# Editing a helical minibinder against an actinomycete nucleotidyltransferase

This site, on a nucleotidyltransferase family protein from Actinomycetes, mixes hydrophobic side chains with charged groups and exposed loop backbone. A binder has to cover the greasy surface while leaving the neighbouring polar groups either water or a hydrogen-bond partner.

Target sequence: MVLADHVLIRLLAGLRLPPSDYVVTGSGPLLAYGLKTTVHDLDLVARGEAWDRALTHGQVSLAASGLGLRVELFDGCIEVFDHWLAGSGDVDAMIDAAVRVEGIPFMSLGDTLRWKRGLGRAKDLADIALIEHRLTVPVR

Starting binder, 77 residues: MTLLEWLLAEARAIRTEREIRAFVPAVVQTLGLVLRRQPLSPELEDAAAAFRARPTERTLRRLARALREAVAEERRQ

Predicted structure:
């Protein structure tokens, strides 16, 4: 399936965020790299113009992490953060390291695995297994 | 911007018969996301079903009107 055919990706595209100013995190990379055919929502980390455009369209609140702000869009289907979890991410480094898939910036699978392992949530175990399997399968 | 507001804006941007037919997946998928949080009004449900069955200018116009009413109701809450 082409990434642009997914409903959440169509919603994201409609925001016209500058791709140099955000990165899709959370479970979204699994969609981009073909490990999943659907995801429940998209999480973004954004700066600059991408953050400003998100603020224009969404509802802002303090993020549950307490580390910064979150913008809710499309009834929660897309959430945009001005920070990342676990008190450690350099937002600029995360965004600059993004992997472009069909023009859309995603966190790498390696980085996604690292963050999901660090969160230690039961709901992430299936995603972790999918990523680990992909990363250990020989390329021919 | 809410899912209904976005869908209404997309419906209003359509200009050609080809675009009308290509809009069916967006309607089905977006209203599926809405349904995760709340039921559709009977009018919107019926308009969406009519559009899915026969994606024409007439059914698109009916859908857009139902979306407008749904957005207006959403804003009153």
């Amino acid at each position: 399936m082409v990434l642009a055919d997914h409903v959440l990706i169509r919603l994201l595209a409609g925001l016209r965020l500058p791709p140099s100013d955000y990165v899709v995190t959370g479970s979204g990379p699994l969609l981009a790299y073909g490990l999943k055919t659907t995801v429940h929502d998209l999480d973004l980390v954004a700066r600059g113009e991408a953050w400003d455009r998100a603020l224009t369209h969404g509802q802002v609140s303090l993020a549950a992490s307490g580390l910064g702000l979150r913008v809710e869009l499309f009834d929660g289907c897309i959430e945009v953060f001005d920070h990342w979890l676990a008190g450690s991410g350099d937002v600029d480094a995360m965004i600059d390291a993004a992997v472009r898939v069909e023009g859309i910036p995603f966190m790498s699978l390696g980085d996604t695995l690292r963050w999901k392992r660090g969160l230690g949530r039961a709901k992430d175990l299936a995603d972790i297994a999918l990523i680990e399997h992909r990363l250990t399968v020989p390329v021919r | 911007m809410t899912l209904l507001e976005w869908l209404l804006a997309e419906a209003r941007a359509i200009r050609t018969e080809r675009e009308i037919r290509a809009f069916v997946p967006a309607v089905v998928q977006t209203l599926g996301l809405v349904l995760r949080r709340q039921p559709l009004s009977p009018e919107l449900e019926d308009a969406a079903a009519a559009f899915r069955a026969r994606p024409t200018e007439r059914t698109l116009r009916r859908l857009a009107r139902a979306l407008r009413e749904a957005v207006a109701e959403e804003r009153r809450q």

All structures here, like all gains, losses and neutral effects, are computational estimates rather than measurements.

At the start, binder helix 1 lays Leu3 and Trp6 against target Leu11 and Phe74. From helix 2, Gln29 and Leu33 meet target Val7, while Arg36 and Arg37 reach the backbone of target His40 and Asp75, respectively. Each mutant is made from, and compared with, the working design, meaning the best so far.

## R52I

Applied to the starting design, R52I is predicted to strongly disfavor binding. Neither side chain has a lasting target contact from this spot on helix 3, although binder Arg36 stops resting against target His40. The contacts do not explain so large a loss.

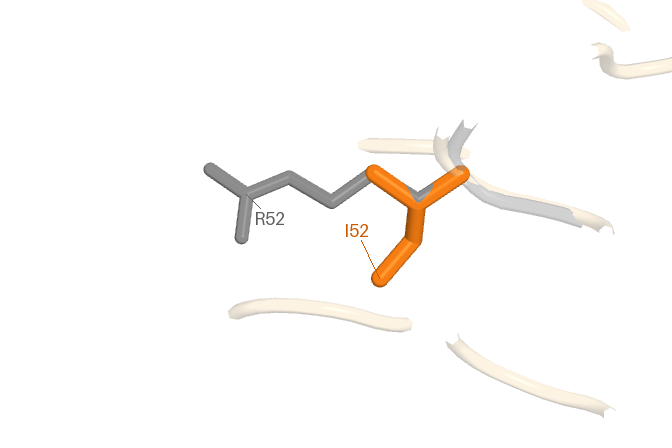
R52I, with the old side chain gray and the new one orange; target residues, blue in other close-ups, are too distant to appear. Dashes in these pictures mark polar contacts in a single prediction; only those that persist from model to model count as bonds in the text.

## L3H

The L3H mutant is modelled as a far worse binder than the working design. Binder Leu3 nestles among target Leu11, Phe74, Asp75 and Cys77, and its backbone hydrogen-bonds to Asp75. With histidine, the binder cannot be placed reliably. A flat, polar ring probably substitutes poorly for aliphatic carbon here.

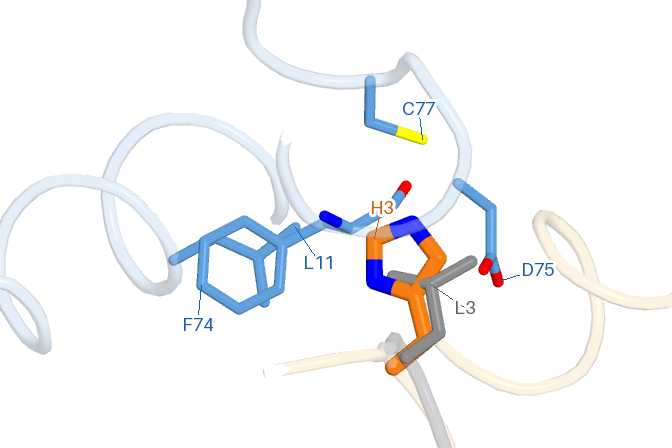
L3H laid onto the earlier pose, with target Leu11, Phe74, Asp75 and Cys77.

## L3K+Q29V+T30Y+R36D

The binder carrying L3K+Q29V+T30Y+R36D shows a large loss of predicted affinity, and its docking becomes uncertain. Lysine brings charge to the hydrophobic seat of Leu3, positions 29 and 30 change shape beside target Val7, and a short acid replaces the arginine that reaches target His40. Any of these could contribute.

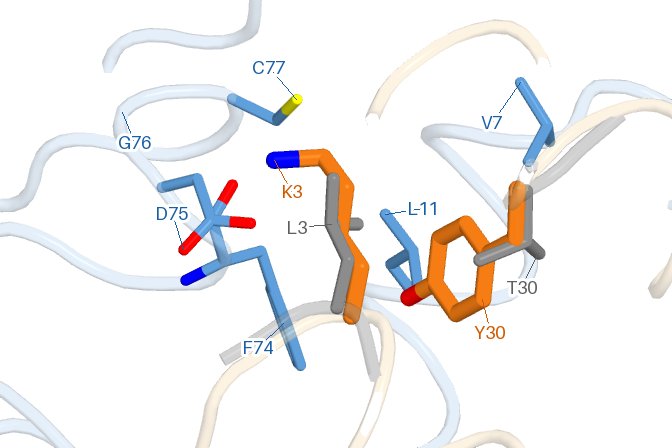
L3K and T30Y laid onto the earlier pose, near target Val7, Leu11 and Phe74 through Cys77.

## L33A

Checked in silico, L33A looks like a wash, and leucine stays. Binder Leu33 leans on target Val7 and Cys77, whereas alanine only grazes Asp75 and Cys77. The binder shifts, loosening its N-terminal hold on target Phe74 and Asp75. In possible compensation, its Ala26 meets target Val7, and its Gln29 reaches target Leu8 and the Val39 backbone.

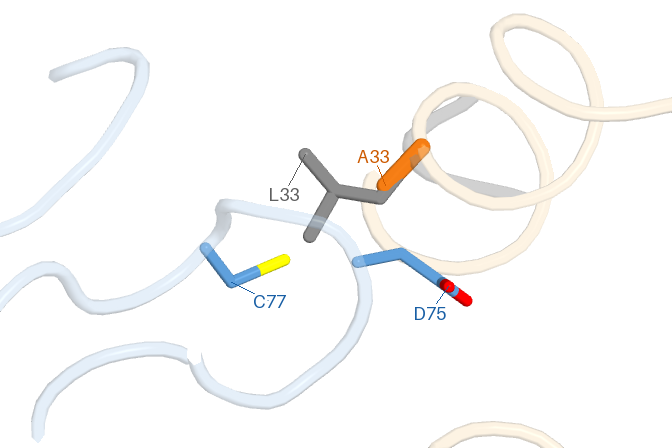
L33A beside target Asp75 and Cys77, with the old binder laid onto the new pose.

## L3F

The binder is changed by L3F, and what follows is a severe impairment of computed binding. No dependable arrangement replaces leucine's fit against target Leu11, Phe74 and Cys77. Phenylalanine is amply hydrophobic, so size and shape seem to matter as well.

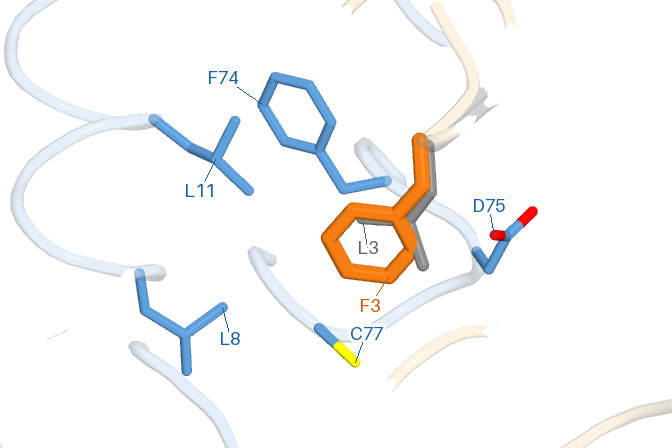
L3F with target Leu8, Leu11, Phe74, Asp75 and Cys77.

## A9R+A13R+R36H+E57N

Computed against the working design, A9R+A13R+R36H+E57N comes out about flat for binding and is not kept. Binder positions 9, 13 and 57 have no persistent target partner. His36 gives up arginine's hydrogen bond to the target His40 backbone but still lies against that residue, now joined by binder Leu33. That bond appears dispensable in this combination.

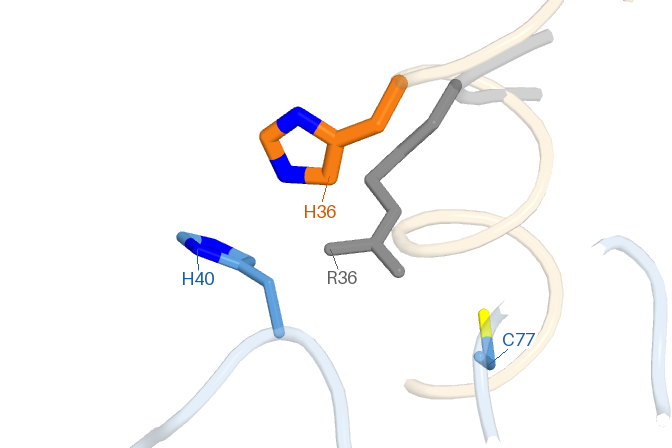
R36H with target His40 and Cys77.

## L3A+W6D+P25D+R36L

Applied together, L3A+W6D+P25D+R36L is expected to weaken binding greatly. The complex is no longer well defined. Binder positions 3 and 6 lose the bulk that covers target Leu11 and Phe74, a plausible cause. However, the new acid near target Arg10 and the removal of arginine beside target His40 cannot be separated from it.

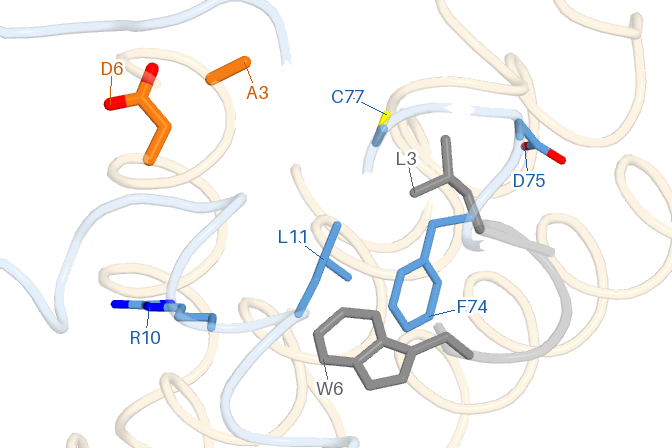
L3A and W6D laid onto the earlier pose, with target Arg10, Leu11, Phe74, Asp75 and Cys77.

## T2S

The T2S mutant is predicted to be a better binder and becomes the working design. In the binder's N-terminal loop, threonine and serine alike just brush target Phe74 and Asp75. Farther off, binder Leu33 gains contact with target His40. Dropping a methyl group may let the binder settle differently, but the local contacts offer no clear reason.

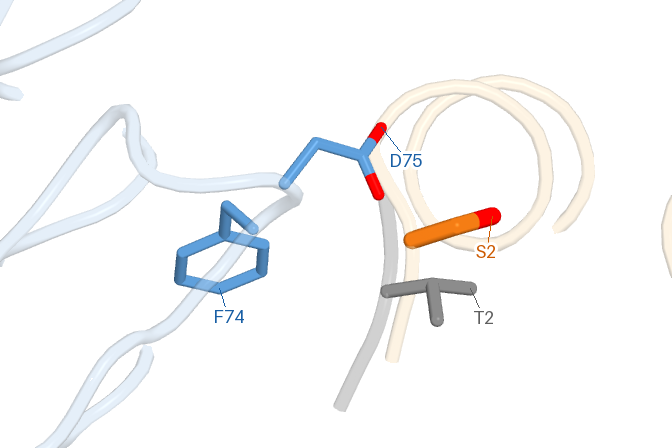
T2S beside target Phe74 and Asp75.

## P42G

Compared with the working design, the binder carrying P42G loses modelled affinity. Position 42, on helix 3, is off the interface, yet contacts rearrange. Binder Met1, Leu3 and Leu33 gain partners, while Trp6 leaves target Val7 and Arg10, and binder Glu10 loses its salt bridge to Arg10. Swapping rigid proline for flexible glycine may loosen the scaffold.

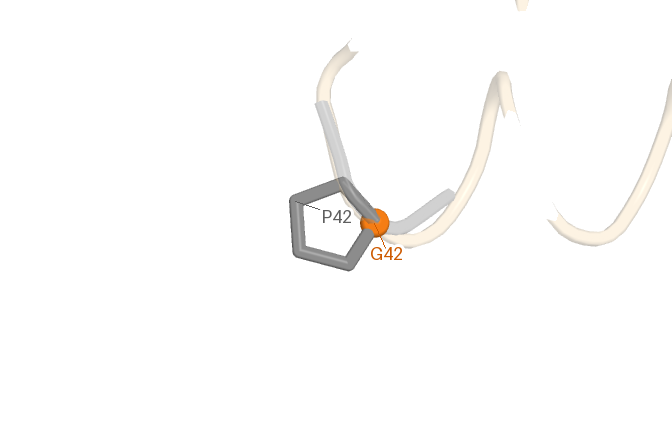
P42G, with the old binder laid onto the new pose and no target residue near enough to draw.

## Q29I+L33G+R36H+R37E

In silico, Q29I+L33G+R36H+R37E looks like a major downgrade, with no trustworthy binding mode. Isoleucine cannot reproduce the hydrogen bonds from binder Gln29 to the target backbone at Asp5 and Val7. Glycine removes the side chain covering target Leu8, His40 and Cys77, and Glu37 would put negative charge beside target Asp75. The blame may be shared.

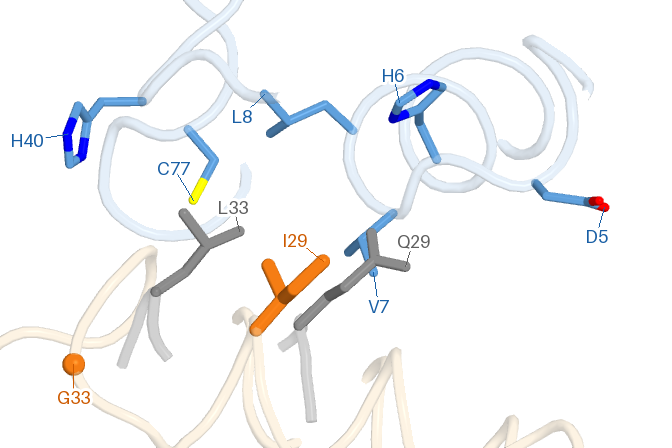
Q29I and L33G with target Asp5 through Leu8, His40 and Cys77.

## R36H+Q38R+A48G+A70S

Changing the binder by R36H+Q38R+A48G+A70S enhances predicted binding, and all four edits carry forward. His36 stays against target His40 without arginine's hydrogen bond, while binder Arg37 picks up a bond to the His40 backbone and contact with target Cys77. Positions 38, 48 and 70 do not consistently touch the target. Better seating of Arg37 may explain the gain, but no single edit can claim it.

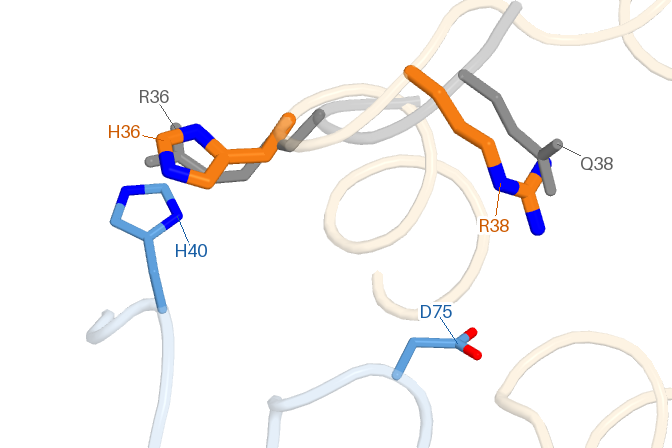
R36H and Q38R with target His40 and Asp75.

## W6Y+E10S+H36T+D46E

The computed outcome of W6Y+E10S+H36T+D46E is strongly negative for binding. Binder Trp6 spans target Val7, Arg10, Leu11 and Phe74, but the smaller tyrosine keeps only Leu11 and Phe74. Ser10 forfeits the salt bridge to target Arg10, Thr36 lets go of target His40, and position 46 remains uninvolved. Binder Gln29 and Arg37 also lose bonds to target backbone, so the damage seems spread across both interface helices.

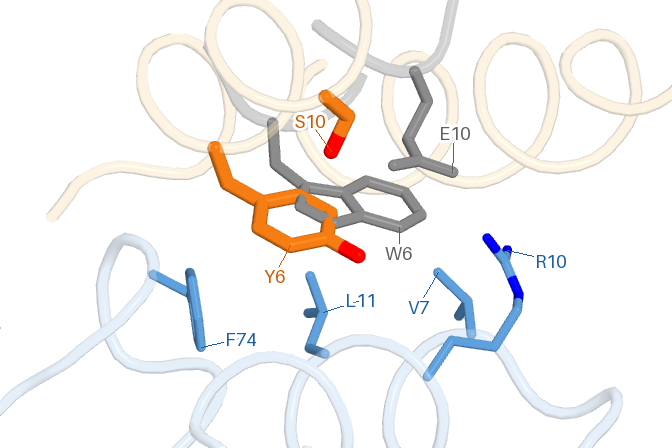
W6Y and E10S with target Val7, Arg10, Leu11 and Phe74.

## P25T+A26E+Q29S+H36L

Applied to the working design, P25T+A26E+Q29S+H36L sharply disfavors modelled binding and leaves the binder's placement unresolved. All four edits lie on helix 2. Serine is probably too short to replace Gln29 at the target Val7 backbone, and leucine removes the ring beside target His40. The changes at 25 and 26 may also matter.

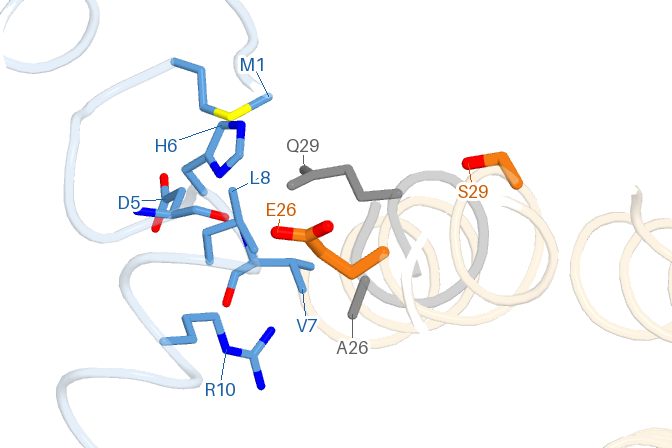
A26E and Q29S laid onto the earlier pose, with target Met1, Asp5 through Leu8, and Arg10.

## T30M

The T30M mutant is predicted to bind far worse than the working design. On helix 2, Thr30 only skims target Val7, while methionine presses against Val7 and Leu11. Binder Arg38 even gains a salt bridge to target Asp75. These additions do not account for the loss, though the longer side chain might crowd a surface that binder Trp6 already occupies.

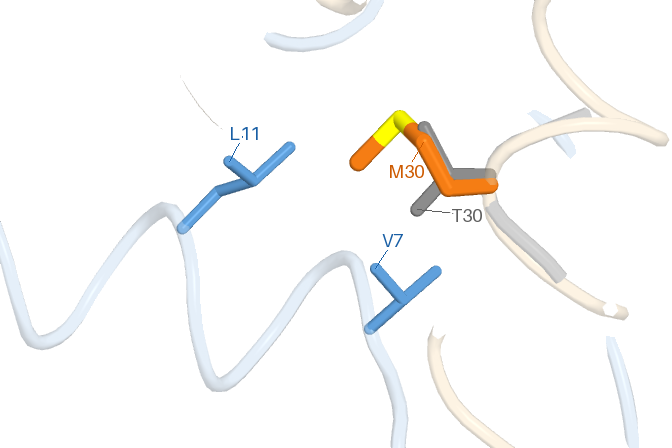
T30M with target Val7 and Leu11.

## L35R

The binder carrying L35R shows essentially no change in computed affinity, and the edit is left behind. Although position 35 is on helix 2, neither leucine nor arginine engages the target, which probably explains why the added charge is tolerated.

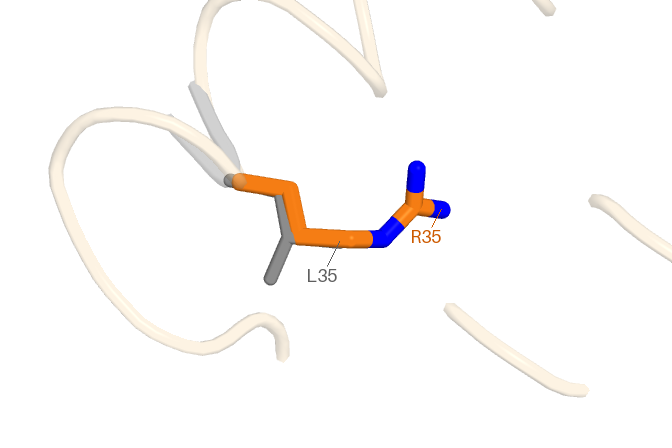
L35R, with no target residue close enough to draw.

## R37Y

Checked computationally, R37Y looks like a steep downgrade. Binder Arg37 hydrogen-bonds to the backbone of target His40 and Asp75 while lying against Cys77. Tyrosine retains just the Cys77 contact. The likely lesson is that a flexible arm ending in several hydrogen-bond donors can bridge these loops, and a rigid phenol cannot.

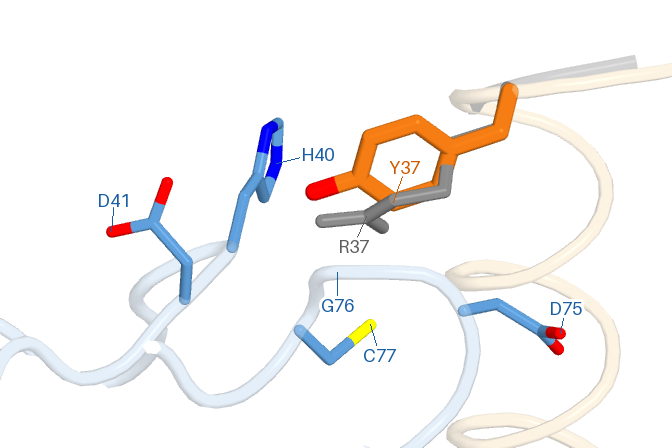
R37Y with target His40, Asp41, Asp75, Gly76 and Cys77.

## L3I

The binder is changed by L3I, and predicted binding improves, so isoleucine joins the working design. Leu3 at this stage contacts target Phe74, Asp75 and Cys77. Ile3 instead sits against target Leu11 and Cys77, preserving its backbone hydrogen bond to Asp75. Branching closer to the backbone apparently puts the same hydrophobic volume to better use.

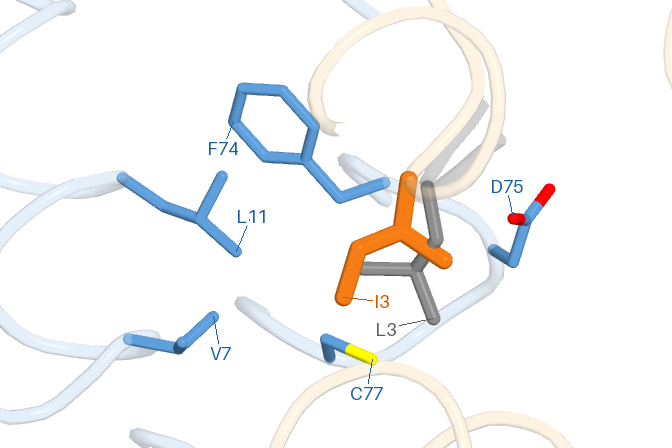
L3I with target Val7, Leu11, Phe74, Asp75 and Cys77.

## I3L+W6Y+A26E+H36G

Computed against the working design, I3L+W6Y+A26E+H36G is heavily negative for binding. Leucine reverses the preceding edit, Tyr6 trades target Val7 and Arg10 for Phe74, and Gly36 abandons target His40. Binder Glu26 forms a salt bridge with target Arg10, but binder Glu10 loses its own. Binder Leu33 and Arg37 also release His40, and new backbone bonds from binder Met1 evidently do not offset these combined losses.

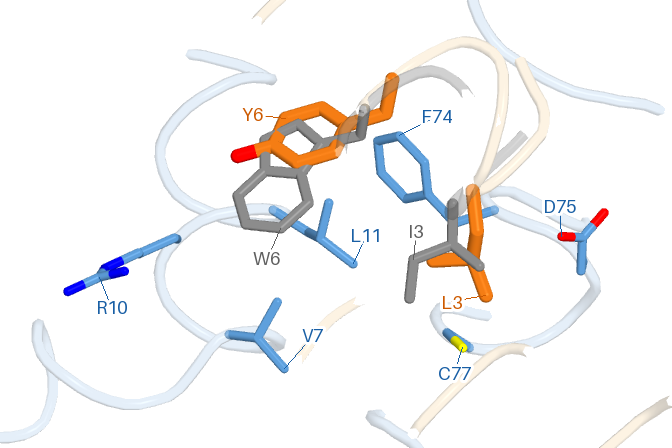
I3L and W6Y with target Val7, Arg10, Leu11, Phe74, Asp75 and Cys77.

## I3K

Applied to the working design, I3K is predicted to strongly disfavor binding, and no convincing complex emerges. In isoleucine's place against target Leu11 and Cys77, lysine would probably have to shed water from its charged tip, a cost that nearby target Asp75 does not seem to repay.

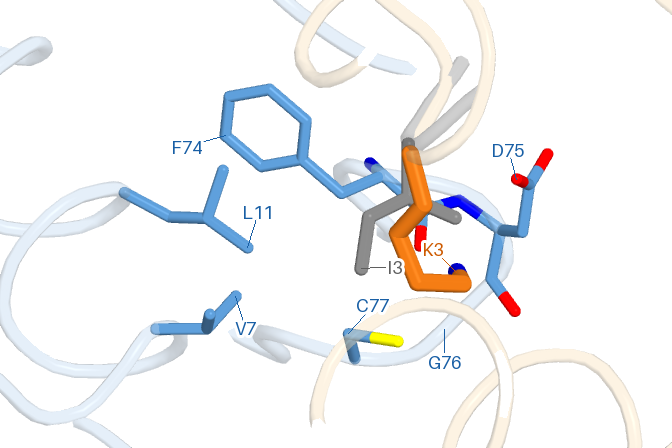
I3K laid onto the earlier pose, with target Val7, Leu11 and Phe74 through Cys77.

## T2S+L3I+R36H+Q38R+A48G+A70S

The best design overall carries these six edits. It is predicted to bind far better than the starting design, and its interface is modelled with confidence.

Final sequence: MSILEWLLAEARAIRTEREIRAFVPAVVQTLGLVLHRRPLSPELEDAGAAFRARPTERTLRRLARALRESVAEERRQ

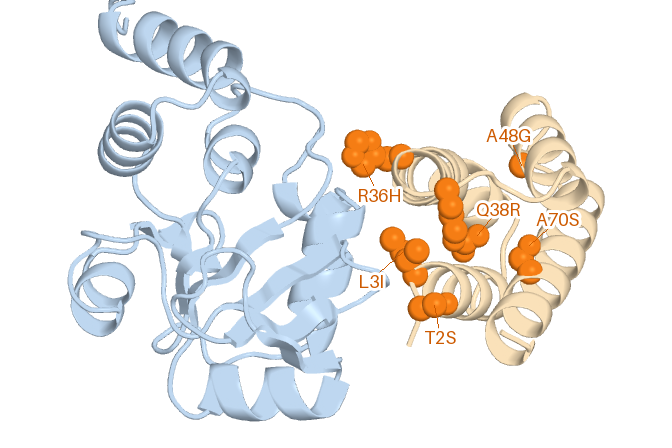
The final complex, with the target pale blue, the binder pale orange and side chains that differ from the start as orange spheres.

The predictions favor a closely fitted hydrophobic centre on binder helix 1. Position 3 wants a branched aliphatic side chain against target Leu11 and Cys77, with isoleucine ahead of leucine. Binder Trp6 extends the cover across target Val7, Arg10 and Leu11, and binder Glu10 pairs with that arginine. A broad aromatic and an acid look worth keeping there, although neither is edited alone.

On helix 2, the models favor polar side chains that reach target backbone. Arg37 is the clearest case, bonding to target His40, Asp75 and Gly76 in the final complex. Binder Gln29 at target Val7 and binder His36 at target His40 have support only from combined edits. Binder Leu33 covers target Leu8, His40 and Cys77, though alanine is tolerated in the starting design.

The predictions argue against histidine, phenylalanine or lysine at binder position 3, tyrosine at 37, and methionine at 30, despite its added contacts. They also call for care away from the interface, where replacing binder Pro42 with glycine or Arg52 with isoleucine lowers expected binding.